# Designing an antibody Fv against the 39 kDa initiator binding protein of Trichomonas vaginalis

Target sequence: MDSNDLEASFTSRLPPEIVAALKRKSSRDPNSRFPRKLHMLLTYLASNPQLEEEIGLSWISDTEFKMKKKNVALVMGIKLNTLNVNLRDLAFEQLQHDKGGWTQWKRSGFTRNSVFEDPTQNDSPMHHHHHH

Starting Fv, numbered sequentially along each chain: VH: EVQLQQSGPELVQPGASVKISCKTSGYRLTIAGAHWVKQSHGKSLEWIGGIYLFNNYTSYKQSFKDKATLTVDKSSSTAYMELNSLTSEDSAVYYCATASTVYWGQGTLVTVSA VL: DILLTQSPAILSVSPGERVSFSCRASQSNDVVIHWFQQRINGSPRLLIEYNSELESGIPSRFSGSGSGTDFTLTINSVESEDIADYYCQQQKNGILTFGSGTKLEIK

The predicted pose of the binder on its target:
Amino acid sequence: MDSNDLEASFTSRLPPEIVAALKRKSSRDPNSRFPRKLHMLLTYLASNPQLEEEIGLSWISDTEFKMKKKNVALVMGIKLNTLNVNLRDLAFEQLQHDKGGWTQWKRSGFTRNSVFEDPTQNDSPMHHHHHH
Amino acid sequence: EVQLQQSGPELVQPGASVKISCKTSGYRLTIAGAHWVKQSHGKSLEWIGGIYLFNNYTSYKQSFKDKATLTVDKSSSTAYMELNSLTSEDSAVYYCATASTVYWGQGTLVTVSA
Amino acid sequence: DILLTQSPAILSVSPGERVSFSCRASQSNDVVIHWFQQRINGSPRLLIEYNSELESGIPSRFSGSGSGTDFTLTINSVESEDIADYYCQQQKNGILTFGSGTKLEIK
């Protein structure tokens, strides 16, 4: 199956509102777009185990997740290099090196239940003090 | 596309302070964070410290903890590094980079003259 | 602090030769390495990220490999424009560590 067929197979099985949100640009902070999209996808896939396994994007614990970066990039409609830039710019850290296409990740404040403690709800500068 | 423009060269006296700026422009209008790197003439790259905006996290290499202060002005997409109590050992080129280290500034030469 | 040891300090080769740059991490845990090129009077340039992923715009003659504590950057056929210093680098918990660097010279 070529990458165009694979991308179409994934996106046709996602809810239209998720596909639309993956393509939408936020009018607020560009630095929060990628983490919010990734979190939305993680959250939806947790309730759809077959697609979760096929895409390869799932929580390992409340604070760590794993992904097959090539598939996630396809679903998000971006190149792998663009995914890598987003991951590094936005402080996602790989916990161990690649195993069979799987990678494991963490980011402070990015958990099963939260994207971050909220810089974007206030439209204000970042807090001068922040906890883990 | 993405560009980091650093402030120009500095010639300063021992004991002075200097503040170097690093302005980002291009596709990303807001800086997510920055790293600062020192390179003395003919020497290796040495990390000074870094700052991430999303969690207000700042870290320093131990040897620079009392030497450097990192700040970011989010509204102007500009990162700053201030070096205090300058000595001849602080003469170097100083680089800024985006948090990903994909994009780098052109470097700022600081010369501390006797 | 994690120490990244690069060896040798200087590599001197002829055009067209295959060269390899070594980076060894002081800790026994798995480490993720990025590789940078710095030409004389130039800024560092990211070549490879996450051990082996080639950055956009970098020629395919560059490759990265390794795992654990031992990592290698390879140029499969050296060109004159490859004269530069090469650094390995780790980022962990927001802290960056650079290796000591290896200078590539062309005979």

Every structure and every effect on binding here is a computed prediction, not a measurement.

## Round 1

Problem: Light Y50 in CDR-L2 lies against target N84, R88, Q94 and W105, while heavy R28 and N55 have no stable contacts. What does heavy R28L + heavy N55V + light Y50N do?

Solution: It brings a large predicted loss, so the starting design remains the incumbent. No reliable pose emerges, plausibly because asparagine cannot cover the same surface as tyrosine.

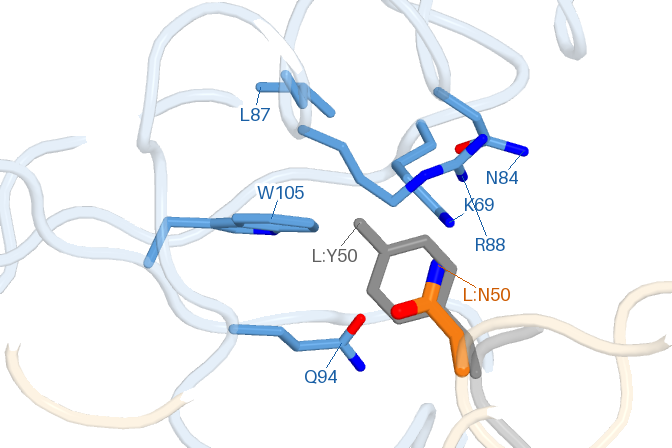
Light Y50N near target N84, R88, Q94 and W105, with the old side chain gray, the new one orange and target residues blue. Dashes in these pictures mark polar contacts in a single prediction; some don't hold up in repeat predictions, and the text doesn't count them.

## Round 2

Problem: In CDR-H2, heavy Y52 touches target A91, heavy F54 touches A91 and R107, and heavy L53 has no regular partner. How does heavy Y52H + L53F + F54W fare?

Solution: It ranks lower and is dropped. The tryptophan reaches target L90, R107, F116 and P119, but neither other new residue holds a contact. Losing the packing on A91 may outweigh the larger ring's reach.

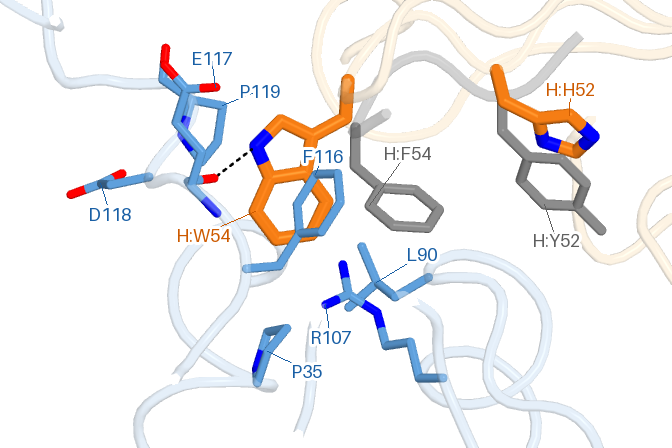
Heavy F54W + Y52H near target L90, R107, F116 and P119.

## Round 3

Problem: Heavy S100 in CDR-H3 hydrogen-bonds to target R88 and D89. Light N51 and S56 touch target H97 and N81, respectively. What follows from heavy S100R + light N51L + light S56H?

Solution: The variant is predicted to bind far worse and is discarded. Its placement is uncertain; arginine may be too bulky for the serine's close approach.

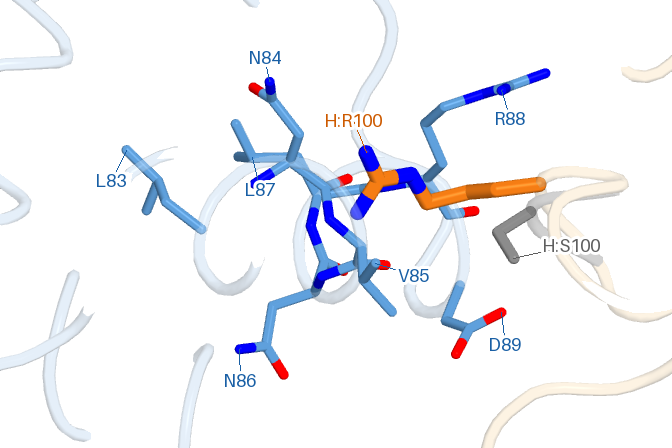
Heavy S100R, overlaid on the earlier pose, near target R88 and D89.

## Round 4

Problem: Heavy F54 rests on target A91 and R107, and light D30 in CDR-L1 grazes target Q96. Does heavy F54Y + light D30L help or hurt?

Solution: A predicted gain makes this the incumbent. The pose shifts and the tyrosine adds target F116 to its packing, while the leucine finds no lasting partner. The wider aromatic contact may help, though the substitutions are not tested separately.

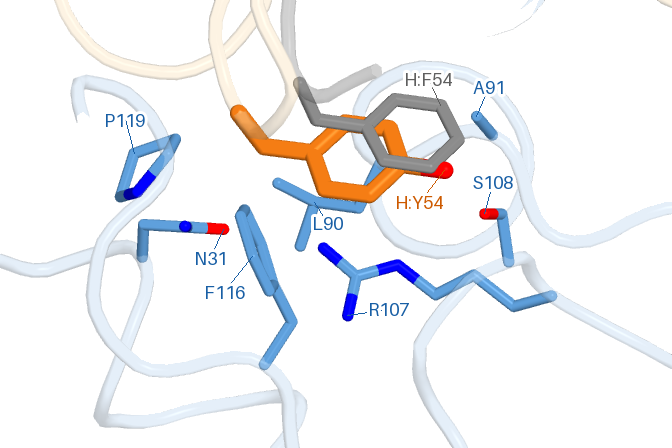
Heavy F54Y near target A91, R107 and F116.

## Round 5

Problem: Heavy N55 brushes target S108, F116 and H128, and heavy Y57 bonds to the backbone of H128, in the histidine tag. Light framework residue E49 touches target N84 and forms a salt bridge with R88. How does heavy N55S + heavy Y57F + light E49S rank?

Solution: Lower, so the incumbent stays. The pose moves, the serines only skim the target, and the phenylalanine loses contact. The missing salt bridge is a plausible cause.

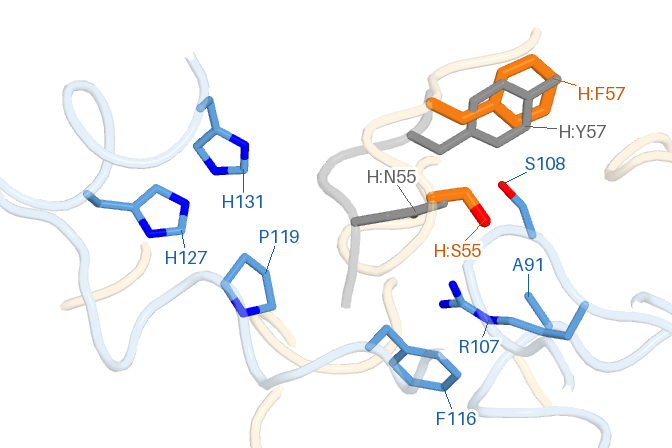
Heavy Y57F + N55S near target A91, R107 and F116.

## Round 6

Problem: Light H34 in CDR-L1 and light Y50 both press on target R88. What happens with light H34F + Y50R?

Solution: The predicted loss is large, and the pair is rejected. No dependable pose results, perhaps because a positive charge replaces the ring beside target R88.

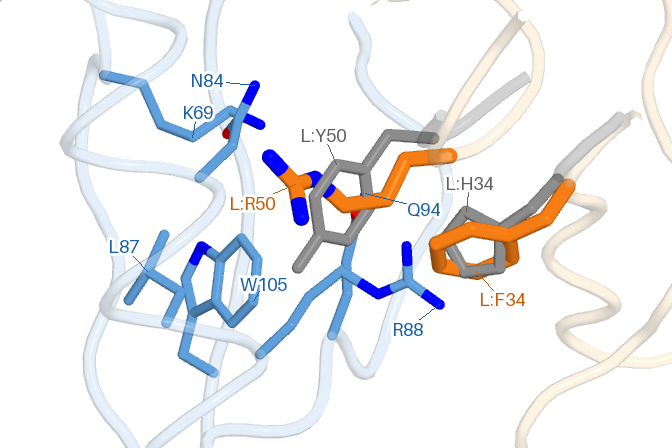
Light Y50R + H34F, overlaid on the earlier pose, near target N84, R88 and W105.

## Round 7

Problem: Heavy T101 in CDR-H3 hydrogen-bonds to target R88, light E55 grazes target N81, and heavy L29 has no stable contact. What comes of heavy L29Y + heavy T101R + light E55I?

Solution: It ranks higher and becomes the incumbent, even though the arginine sits near the like-charged target R88. The other new side chains contribute little contact. In the shifted pose, heavy I31 makes a backbone hydrogen bond to target N31, and light E49 bonds to target N81 and N84. These indirect changes may explain the gain.

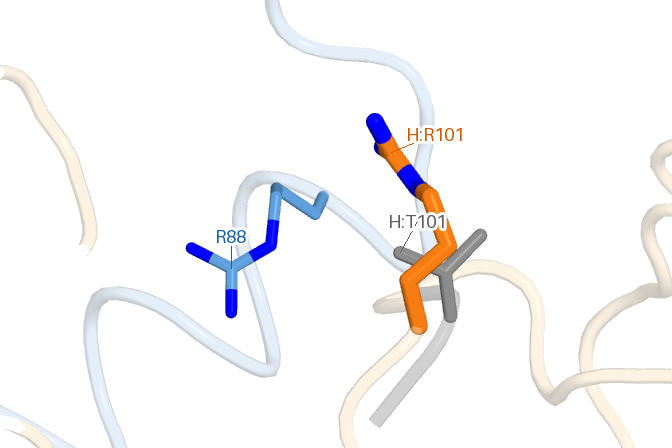
Heavy T101R beside target R88.

## Round 8

Problem: Heavy N55 now holds no contact, light V31 makes a backbone hydrogen bond to target H97, and light I55 brushes target N81. How does heavy N55G + light V31N + light I55V compare?

Solution: It is predicted to bind better and takes over as incumbent. The new residues touch little, and the light 31 bond disappears, but heavy Y54 gains a backbone hydrogen bond to target R107. Glycine's flexibility may let that neighbor settle.

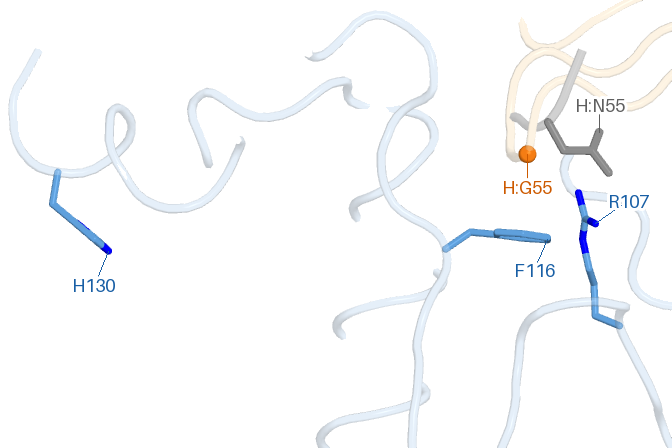
Heavy N55G near target R107 and F116.

## Round 9

Problem: Heavy Y54 nestles against target P35, L90, R107 and F116. Light N93 in CDR-L3 bonds to target E93 and K106. What is the effect of heavy Y54E + light N93G?

Solution: A large predicted loss leaves the incumbent in place. The pose changes, and the glutamate bonds to target N31 but lies near the negative D29. Glycine keeps only the backbone bond to target E93. Lost aromatic packing and charge repulsion probably both matter.

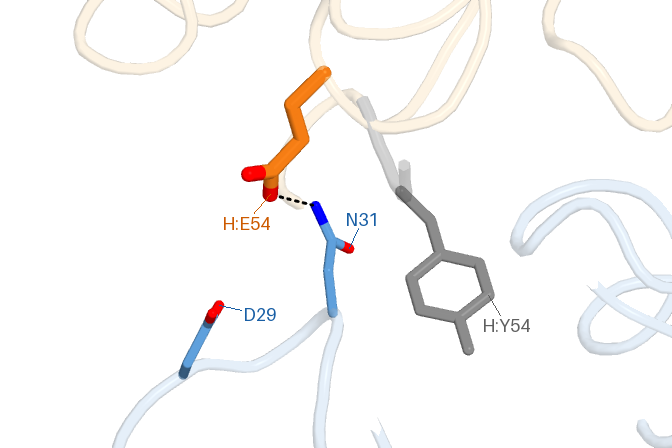
Heavy Y54E near target D29 and N31, with the old binder overlaid on the new pose.

## Round 10

Problem: Heavy I31 bonds through its backbone to target N31, heavy A99 touches target D89, and light V32 touches target Q94. Where does heavy I31L + heavy A99L + light V32L land?

Solution: It ranks far lower and is set aside. Target D89 and Q94 stay in contact, but the N31 bond and the salt bridge from heavy K74 to target D29 vanish. The extra bulk may be what displaces the binder.

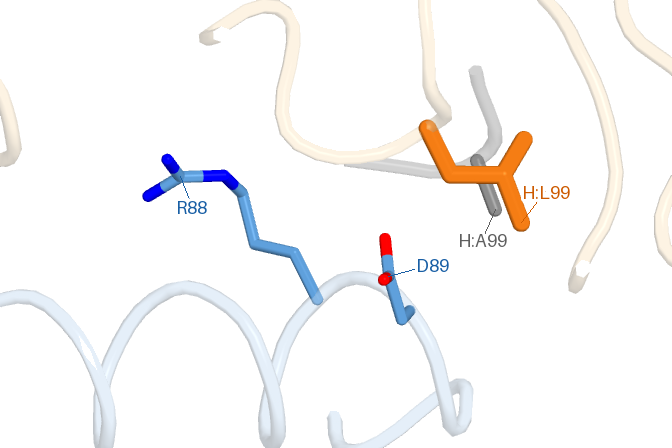
Heavy A99L near target R88 and D89.

## Round 11

Problem: Light E49 engages target N81, N84 and R88, while light Q91 in CDR-L3 hydrogen-bonds to target E93. What does light E49Q + Q91H do?

Solution: Predicted binding is far worse, so neither is kept. The model cannot place the binder reliably. Glutamine preserves glutamate's shape but not its charge, which, like round 5, suggests that the salt bridge matters.

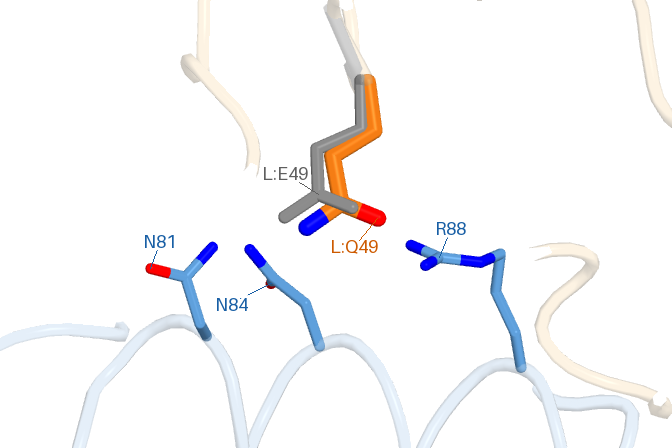
Light E49Q, overlaid on the earlier pose, near target N81, N84 and R88.

## Round 12

Problem: Light N51 hydrogen-bonds to target H97, and light G94 makes a backbone bond to target E93. How does light N51A + G94L fare?

Solution: It ranks about level, and the incumbent stands. The pose shifts and alanine lets go of target H97, while leucine keeps the backbone bond and packs against target A91 and E93. The effects may cancel, or both may be small.

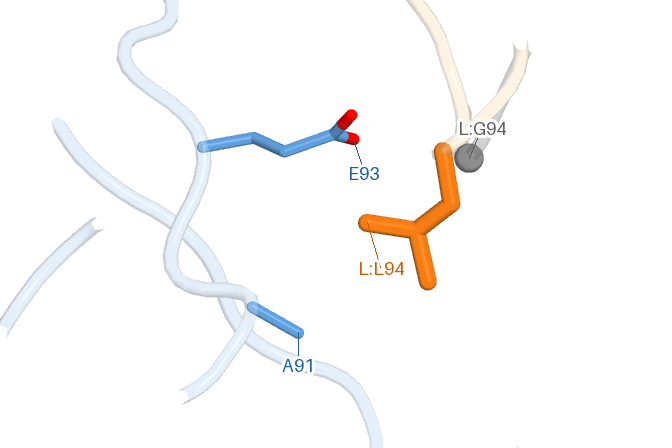
Light G94L near target A91 and E93.

## Round 13

Problem: Heavy S100 fits against target V85, with backbone bonds to R88 and D89. Light Y50 now hydrogen-bonds to target R88 as well as packing there. What follows from heavy S100R + light Y50W?

Solution: The predicted loss is large, and both are dropped. No trustworthy pose forms. Either larger side chain could crowd this helix, so tryptophan alone cannot be blamed.

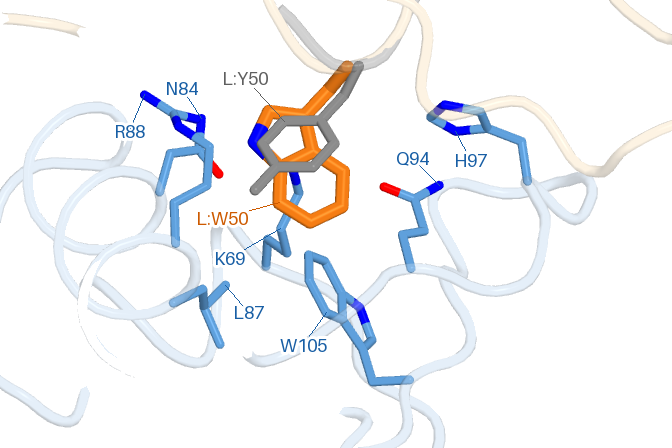
Light Y50W, overlaid on the earlier pose, near target N84, R88, Q94 and W105.

## Round 14

Problem: Heavy Y52 lies on target D89 and A91, and heavy Y54 hydrogen-bonds to the backbone of target F116. How does heavy Y52N + Y54F rank?

Solution: Far lower, and the incumbent holds. Asparagine loses contact, and phenylalanine merely grazes target D29. Phenylalanine packed here in the starting design, so losing the ring at heavy 52 may matter alongside the missing hydroxyl.

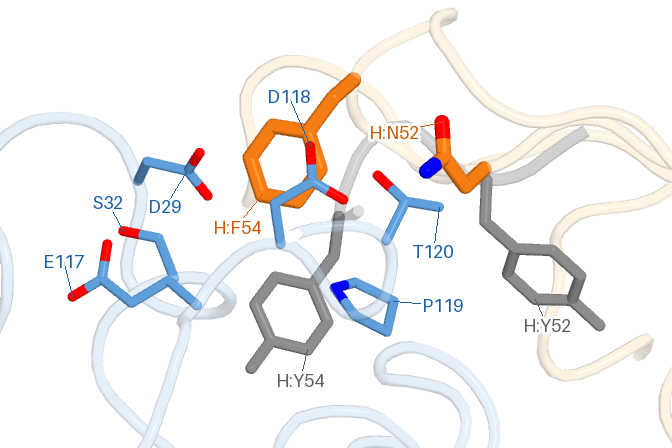
Heavy Y54F + Y52N near target D29 and P119, with the old binder overlaid on the new pose.

## Round 15

Problem: Heavy N56 in CDR-H2 touches target P119, and heavy R101 sits near the positive target R88. Does heavy N56D + R101Y help or hurt?

Solution: It is predicted to bind worse and is not kept. Aspartate forms a salt bridge with target R107, and tyrosine packs on R88. However, the pose moves and heavy Y54 loses its L90 packing and R107 backbone bond, which may cost more than the new contacts return.

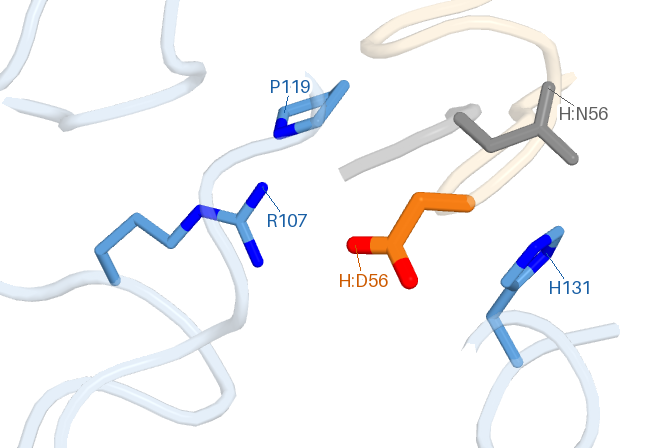
Heavy N56D near target R107 and P119.

## Round 16

Problem: Heavy A99 and S100 meet target D89, and light Y50 spans target N84, R88, Q94 and W105. What comes of heavy A99H + heavy S100D + light Y50N?

Solution: A large predicted loss rules it out. The pose is unresolved; likely causes include the missing ring and an aspartate beside the acidic target D89.

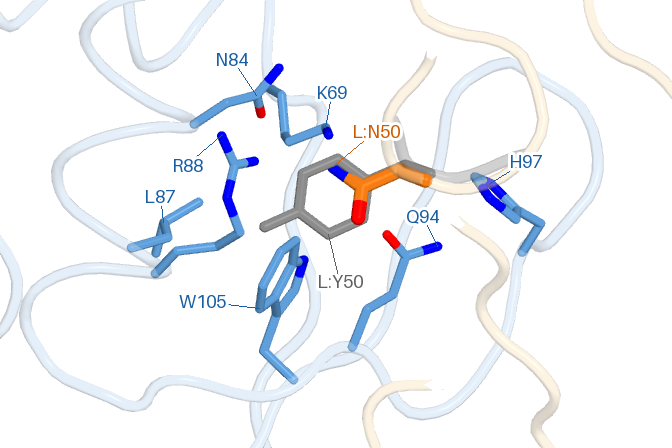
Light Y50N, overlaid on the earlier pose, near target N84, R88, Q94 and W105.

## What the predictions favor

The best design comes from round 8 and is predicted to bind far better than the start, with a confidently modelled interface. It carries heavy L29Y + F54Y + N55G + T101R and light D30L + V31N + E55V.

Final sequence: VH: EVQLQQSGPELVQPGASVKISCKTSGYRYTIAGAHWVKQSHGKSLEWIGGIYLYGNYTSYKQSFKDKATLTVDKSSSTAYMELNSLTSEDSAVYYCATASRVYWGQGTLVTVSA VL: DILLTQSPAILSVSPGERVSFSCRASQSNLNVIHWFQQRINGSPRLLIEYNSELVSGIPSRFSGSGSGTDFTLTINSVESEDIADYYCQQQKNGILTFGSGTKLEIK

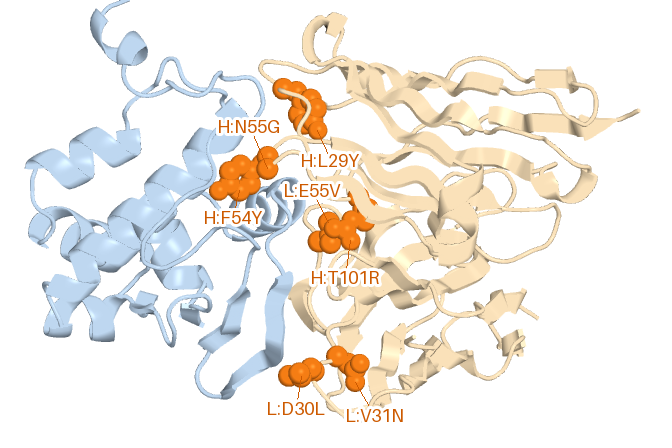
The final complex, with the target pale blue, the binder pale orange and side chains that differ from the start as orange spheres.

Around the target helix bearing N84, R88 and D89, the predictions favor a negative charge at light 49, tyrosine at light 50, and small residues at heavy 99 and 100. In CDR-H2, they favor tyrosine at heavy 52 against target D89 and A91, and tyrosine at heavy 54 against P35, L90, R107 and F116, with a flexible glycine next door. Polar light Q91 and N93 suit target E93 and K106, while light 51 and 94 appear more tolerant.

Substitutions always come in groups here, so these preferences are inferences. They argue against neutralizing light E49, replacing those tyrosines, enlarging heavy 99 or 100, or adding an attractive local contact that dislodges heavy Y54.